# Minibinder design review: a SAM-dependent methyltransferase

The target is an S-adenosyl-L-methionine-dependent methyltransferase from Mesangiospermae.

Target sequence: MSSQENGSSEHPTWPEFKLPDLLSTGTVRQVHATIENEWDPLQRSACQTAAGRALWKHVIHDPLADILAGETYLKNFHEKIKKDCVNKAREISGVILAVRTLWFDSKLEAALHSFNDREAQVVLLGAGMDARAYRLSCLKESNVFEVDFPEVLQIKATLLQAAMDSTNDHQYLTMTAKSITRVAADIRSNDWLEKLQISGFVPEKNTVWVLEGILYYLSHSEATQSLQFHLPFLQRLA

Starting binder: MFEVLEKIFEQAKKSKNSAILLNVSGSDDDDDYDIFFDNNGKTYLYDPNKGLILYAKDFESFKKIIEELL

All structures and binding changes described here are computational predictions, not laboratory measurements.

## The first two strands and first helix

With F2Y/A19V/F37W, the modelled complex seems more loosely bound than the start, which remains the working design. Binder Val19 keeps alanine's backbone hydrogen bonds to target Thr207 and Trp209 and adds packing against target Ala111 and Phe115. Binder positions 2 and 37 have no lasting target contact before or after. The pose shifts and contacts elsewhere drop away, so the added bulk may fit poorly.

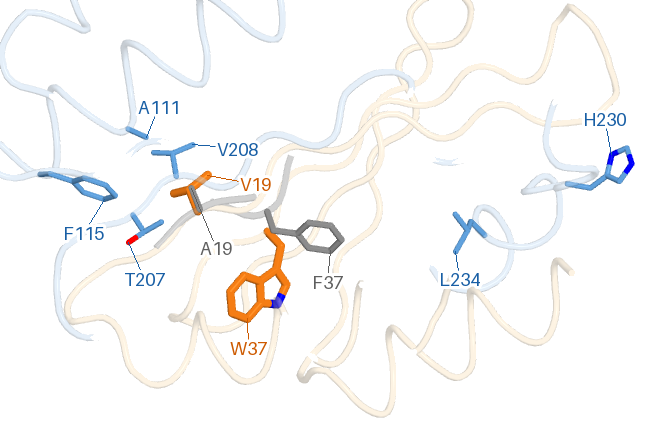
A19V/F37W with target Ala111, Phe115, Thr207 and Val208, showing old side chains in gray, new ones in orange and target residues in blue. The close-ups each come from a single predicted structure, whose polar contacts are dashed; only those that persist from model to model count as bonds in the text.

V4L/D34F/F36E is expected to strengthen the complex, and becomes the working design. As the pose shifts, binder Leu4 trades target Ile187 for Trp192 and Leu211. Binder Phe34 keeps aspartate's contacts with target Arg100 and Trp103 and reaches Val99 instead of Phe104. Binder Glu36 still lies against target Trp103 and Lys107, now with a salt bridge to the lysine. Moving the ring and the acid along this strand plausibly matches the target helix better, though no substitution is tested alone.

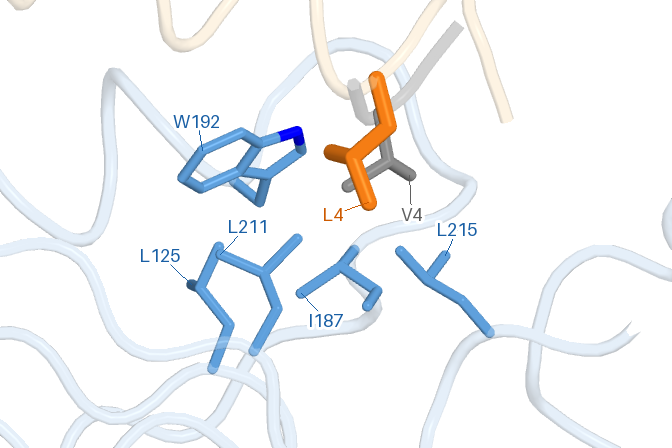
V4L with target Ile187, Trp192 and Leu211.

## The central loop and the face of the sheet

The predicted affinity of N23D/S25I/D30G comes out about even with the working design, which is kept. Binder Asp23 retains asparagine's hydrogen bonds and forms a salt bridge with target Arg100. Binder Ile25 meets target Phe233 but gives up serine's backbone bonds to target Leu215 and Tyr217, while binder Gly30 only grazes target Arg236. The gains and losses may cancel.

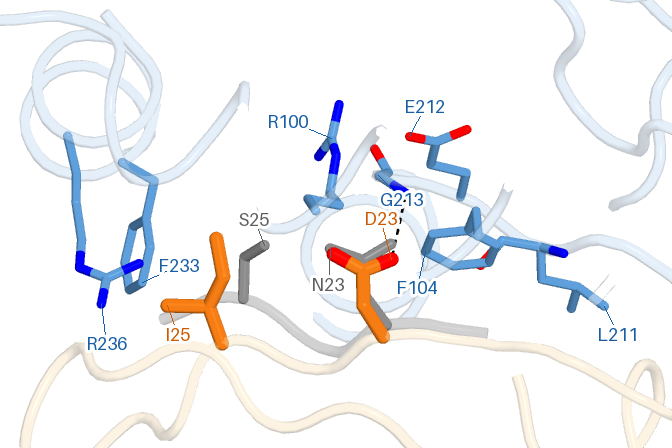
N23D/S25I with target Arg100, Phe104, Gly213 and Phe233.

For F34A/N39L/L70Q, the result is a large loss in predicted binding. Without its ring, binder position 34 keeps target Trp103 but loses Val99 and Arg100. Binder Leu39 loses asparagine's contact with target Phe115. Binder Gln70 merely brushes target Ser219, whereas leucine rests against target Tyr217 and Leu237. The pose shifts, and reduced packing at all three sites is a likely cause of the loss.

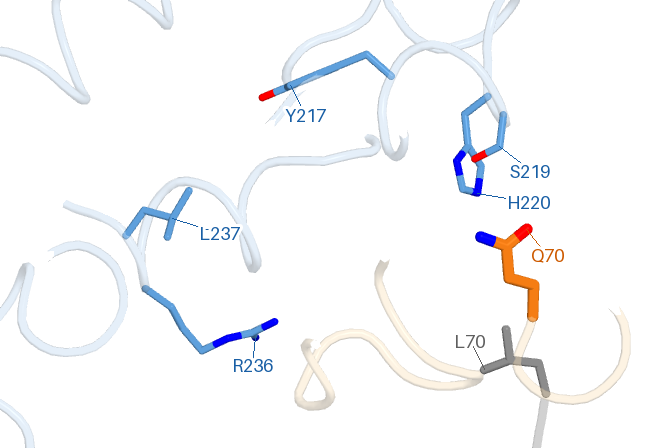
L70Q with target Tyr217, Ser219, His220 and Leu237.

With E36R/Y46I/P48L, the binder is predicted to hold the target less firmly. Binder Arg36 removes the salt bridge to target Lys107, replacing an opposite charge with a like one. Binder Ile46 loses tyrosine's hydrogen bond to that lysine and its packing against target Trp103, and binder Leu48 loses proline's contact with target Ile96. Depriving the lysine of both polar partners probably contributes.

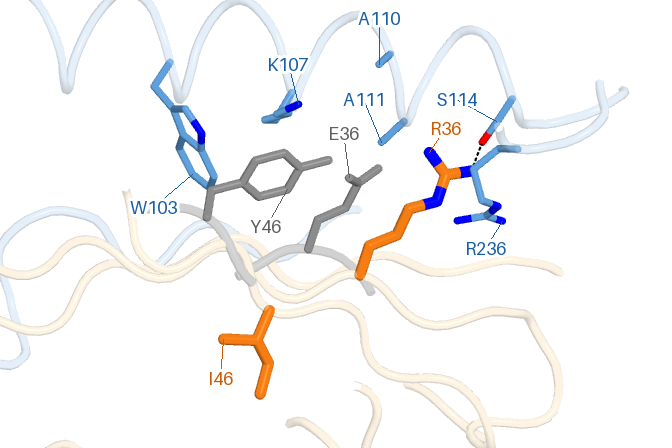
E36R/Y46I with target Trp103, Lys107, Ala111 and Ser114.

The computed verdict on L22A/V24T/S27P is an improved binder, and it becomes the working design. Binder Pro27 settles against target Tyr216 and Tyr217, where serine makes only glancing contact. Binder Ala22 and Thr24, however, give up most of their predecessors' packing around target Leu215. Proline may help by stiffening the loop and offering its ring to the tyrosines, but its contribution cannot be separated from the other two.

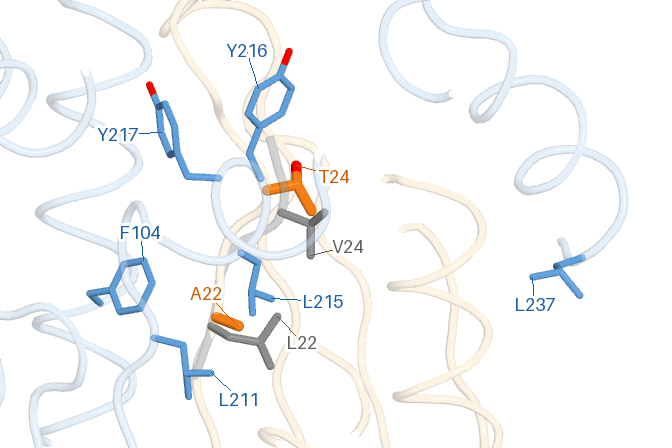
L22A/V24T with target Leu211, Leu215, Tyr216 and Tyr217.

## The helix pocket and the neighboring strands

With I8K/I35L/L69K, the modelled complex seems far more loosely bound. Binder Ile8 sits among target Leu125, Trp192, Trp209 and Leu211, but lysine keeps only Trp192, and the pose shifts. Binder Leu35 and Lys69 make only faint contact, from positions that had little or none. The cost of placing a charge in a hydrophobic pocket is the likeliest explanation.

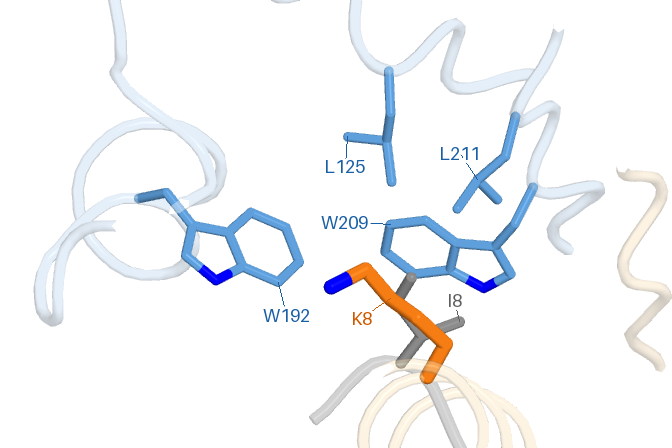
I8K with target Leu125, Trp192, Trp209 and Leu211.

D32V/I35Y/N49M is expected to weaken the complex greatly. Binder Val32 packs against target Ile96, whereas aspartate only skims that residue and target Arg100. Binder position 35 still just grazes target Trp103, and binder Met49 loses faint contacts with target Glu91 and Ile96. These small changes do not explain so large a loss.

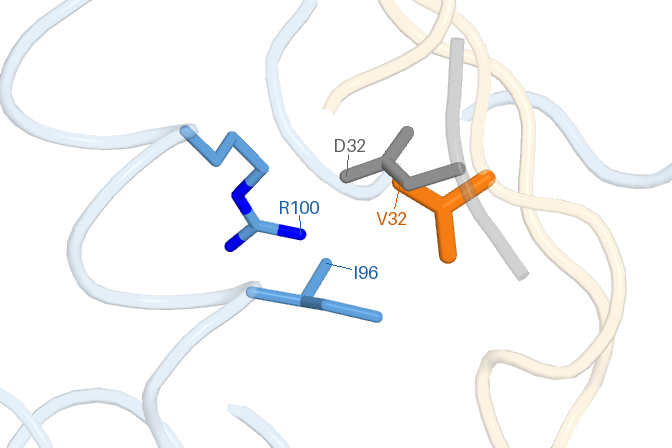
D32V with target Ile96 and Arg100.

The predicted affinity of A19V/D31K/Y46F comes out behind the working design. Binder Val19 again adds contact with target Ala111 and Phe115, and binder position 31 stays off the interface. Lacking tyrosine's hydroxyl, binder Phe46 loses the hydrogen bond to target Lys107, and it scarcely reaches target Trp103. Both variants that replace binder Tyr46 fare worse, which suggests it matters, although both carrying A19V also fall behind.

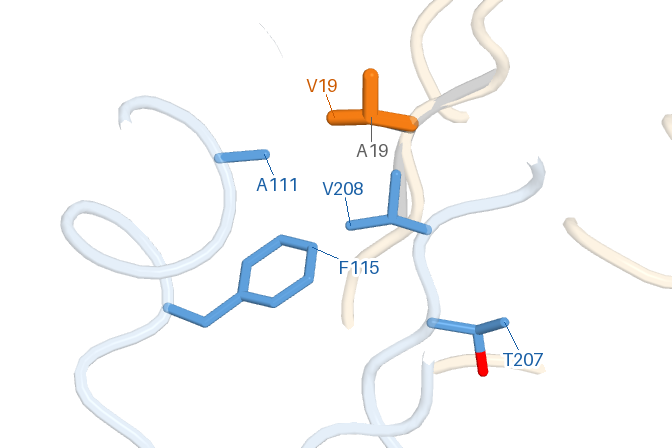
A19V with target Ala111, Phe115, Thr207 and Val208.

For N17T/A22G/L54A, predicted binding shows a loss against the working design. Binder Thr17 preserves the backbone bonds but loses asparagine's side-chain hydrogen bond and packing with target Asn206. Binder Gly22 has only marginal contact, like alanine, and binder position 54 has no lasting contact either way. The missing hydrogen bond may matter, as may glycine's tendency to destabilize a strand.

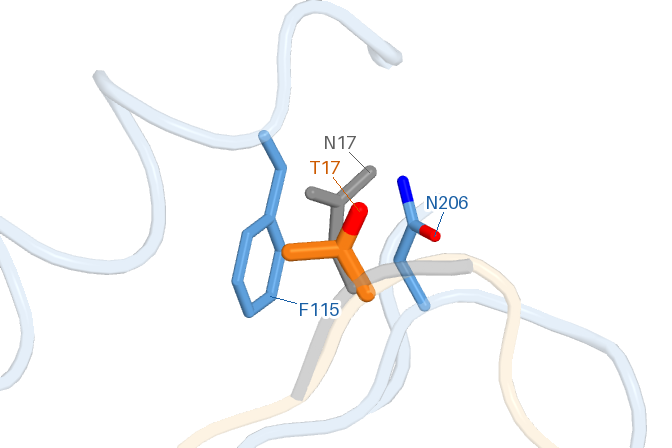
N17T with target Phe115 and Asn206.

With I8Y/N23Q/E36Q, the binder is predicted to grip the target less firmly. Binder Tyr8 touches the same pocket residues as isoleucine. Binder Gln23 gains a hydrogen bond to target Arg100 but loses contact with target Glu212. Binder Gln36 still packs against target Trp103 and Lys107 but, being neutral, forms no salt bridge. That loss is a plausible cause, consistent with the E36R variant, though tyrosine may also suit the pocket less well.

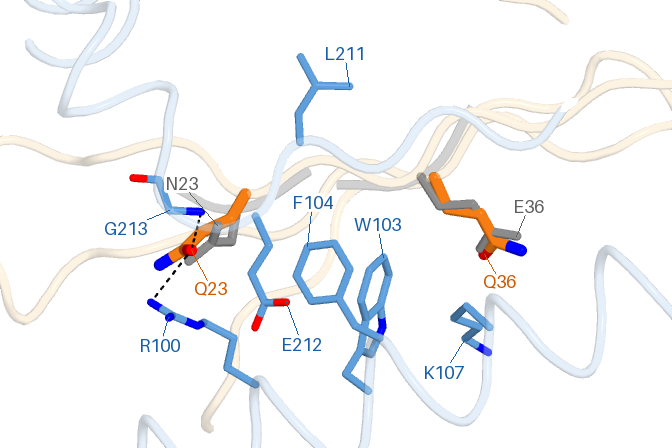
N23Q/E36Q with target Arg100, Trp103, Lys107 and Glu212.

The computed verdict on I8V/S25K/F34N is a severely impaired binder. The shorter binder Val8 no longer reaches target Leu125. Binder Lys25 replaces serine's hydrogen bond to target Arg100 with a nearby positive charge, and binder Asn34 loses the ring's contacts with target Val99 and Arg100. All three could hurt, and the size of the loss echoes the earlier variant that removes binder Phe34.

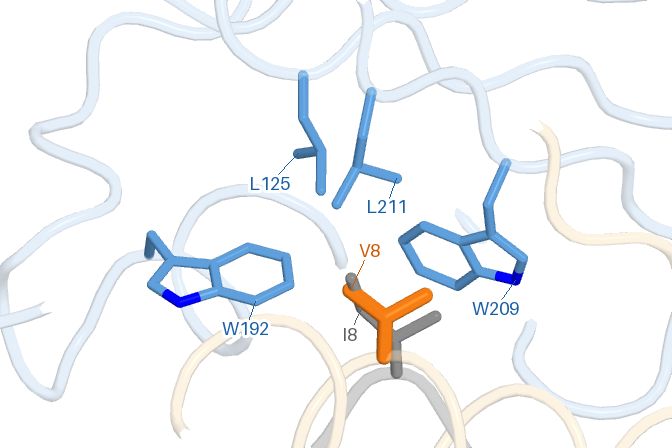
I8V with target Leu125, Trp192, Trp209 and Leu211.

## The C-terminal end and the central loop

With I65F/I66A/L69M, the modelled complex seems less tightly bound. Binder Ala66 loses isoleucine's packing against target Leu215, binder Met69 gains contact with target Phe233, and binder position 65 stays away from the target. The new contact apparently fails to compensate, although changes within the binder's own helix packing could also contribute.

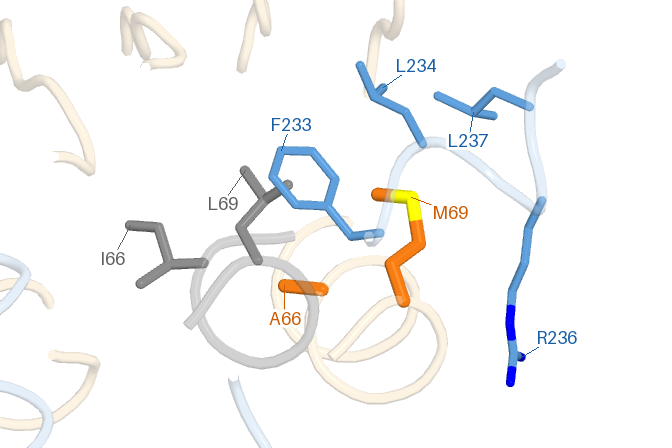
I66A/L69M with target Phe233, Leu234, Arg236 and Leu237, with the old binder superimposed on the new pose.

S25D/D29Y/L70A is expected to weaken the complex. Despite its complementary charge, binder Asp25 only brushes target Arg100 and loses serine's hydrogen bond to it. Binder Tyr29 loses aspartate's hydrogen bond to target Gln48. Binder Ala70 makes a backbone hydrogen bond to target His230 but gives up leucine's packing against target Leu215, Tyr216 and Ser219. Any of these losses could account for the result.

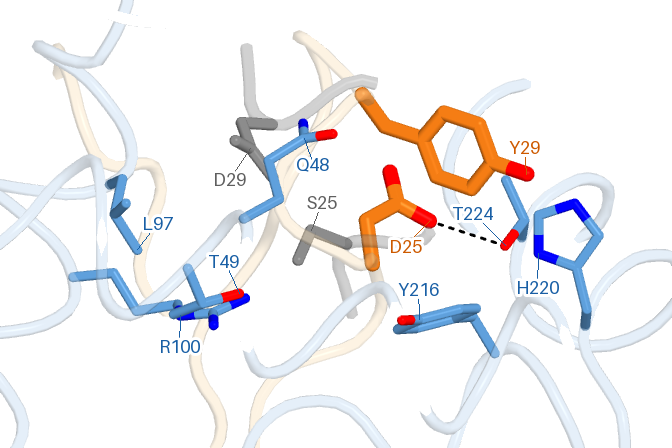
S25D/D29Y with target Gln48, Arg100 and Tyr216.

The predicted affinity of A19Q/S25Y/D30L falls behind the working design. Binder Gln19 keeps the backbone pairing and adds contact with target Ala111. Binder Tyr25 exchanges the hydrogen bond to target Arg100 for packing against target Tyr216, and binder position 30 remains peripheral. Binder Pro27 also loses target Tyr217, so the larger side chains may be disturbing the loop's fit.

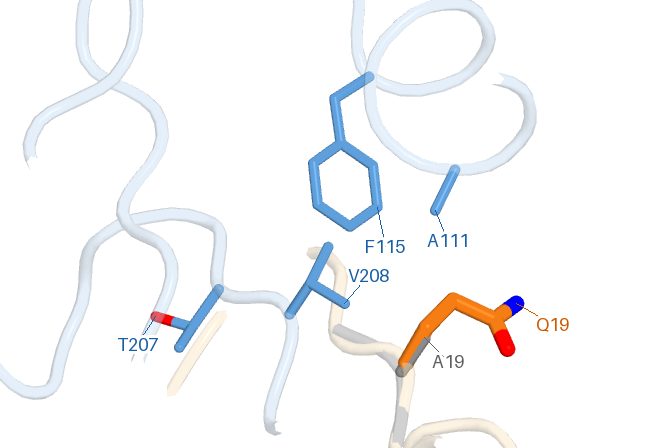
A19Q with target Ala111, Phe115, Thr207 and Val208.

## The whole interface

The best design combines V4L/D34F/F36E with L22A/V24T/S27P. It is predicted to bind far better than the start, and its interface is modelled with confidence.

Final binder: MFELLEKIFEQAKKSKNSAILANTSGPDDDDDYFIEFDNNGKTYLYDPNKGLILYAKDFESFKKIIEELL

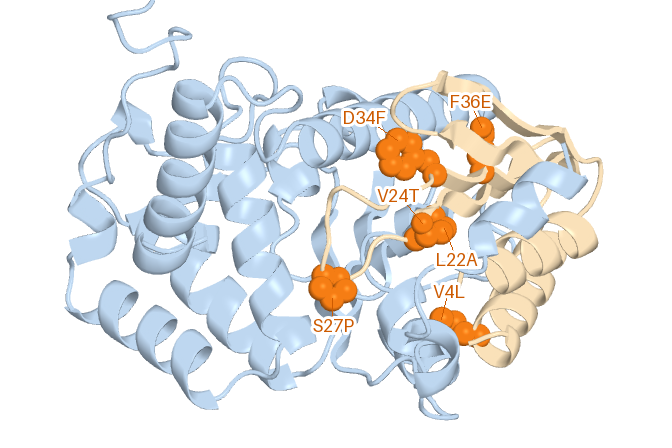
The final complex, with the target in pale blue, the binder in pale orange and side chains that differ from the start as orange spheres.

Because every variant changes several residues, the preferences of individual positions are inferences. The predictions favor a binder whose first strand pairs with the backbone of target Thr207, Trp209 and Leu211. Along it, binder Asn17 and Asn23 add side-chain hydrogen bonds, and binder Leu21 packs against the target helix around Trp103 and Phe104. On the binder's first helix, hydrophobic Leu4 and Ile8 cover the patch around target Trp192.

Facing the target helix, the favored binder residues are an aromatic Phe34 against target Val99, Arg100 and Trp103, with an acidic Glu36 and a hydroxyl-bearing Tyr46 engaging target Lys107. In the binder's loop, a small polar Ser25 meets target Arg100, and the binder's Pro27 lies against target Tyr216 and Tyr217. Binder Ile66 and Leu70 supply aliphatic packing around target Leu215.

The predictions argue against a charge at binder position 8, a small residue at 34, loss of the acid at 36, a positive charge at 25, and alanine at 66 or 70. Extra contact alone is a poor guide: larger residues at binder position 19 touch more of the target, yet every variant carrying one is predicted to bind less well.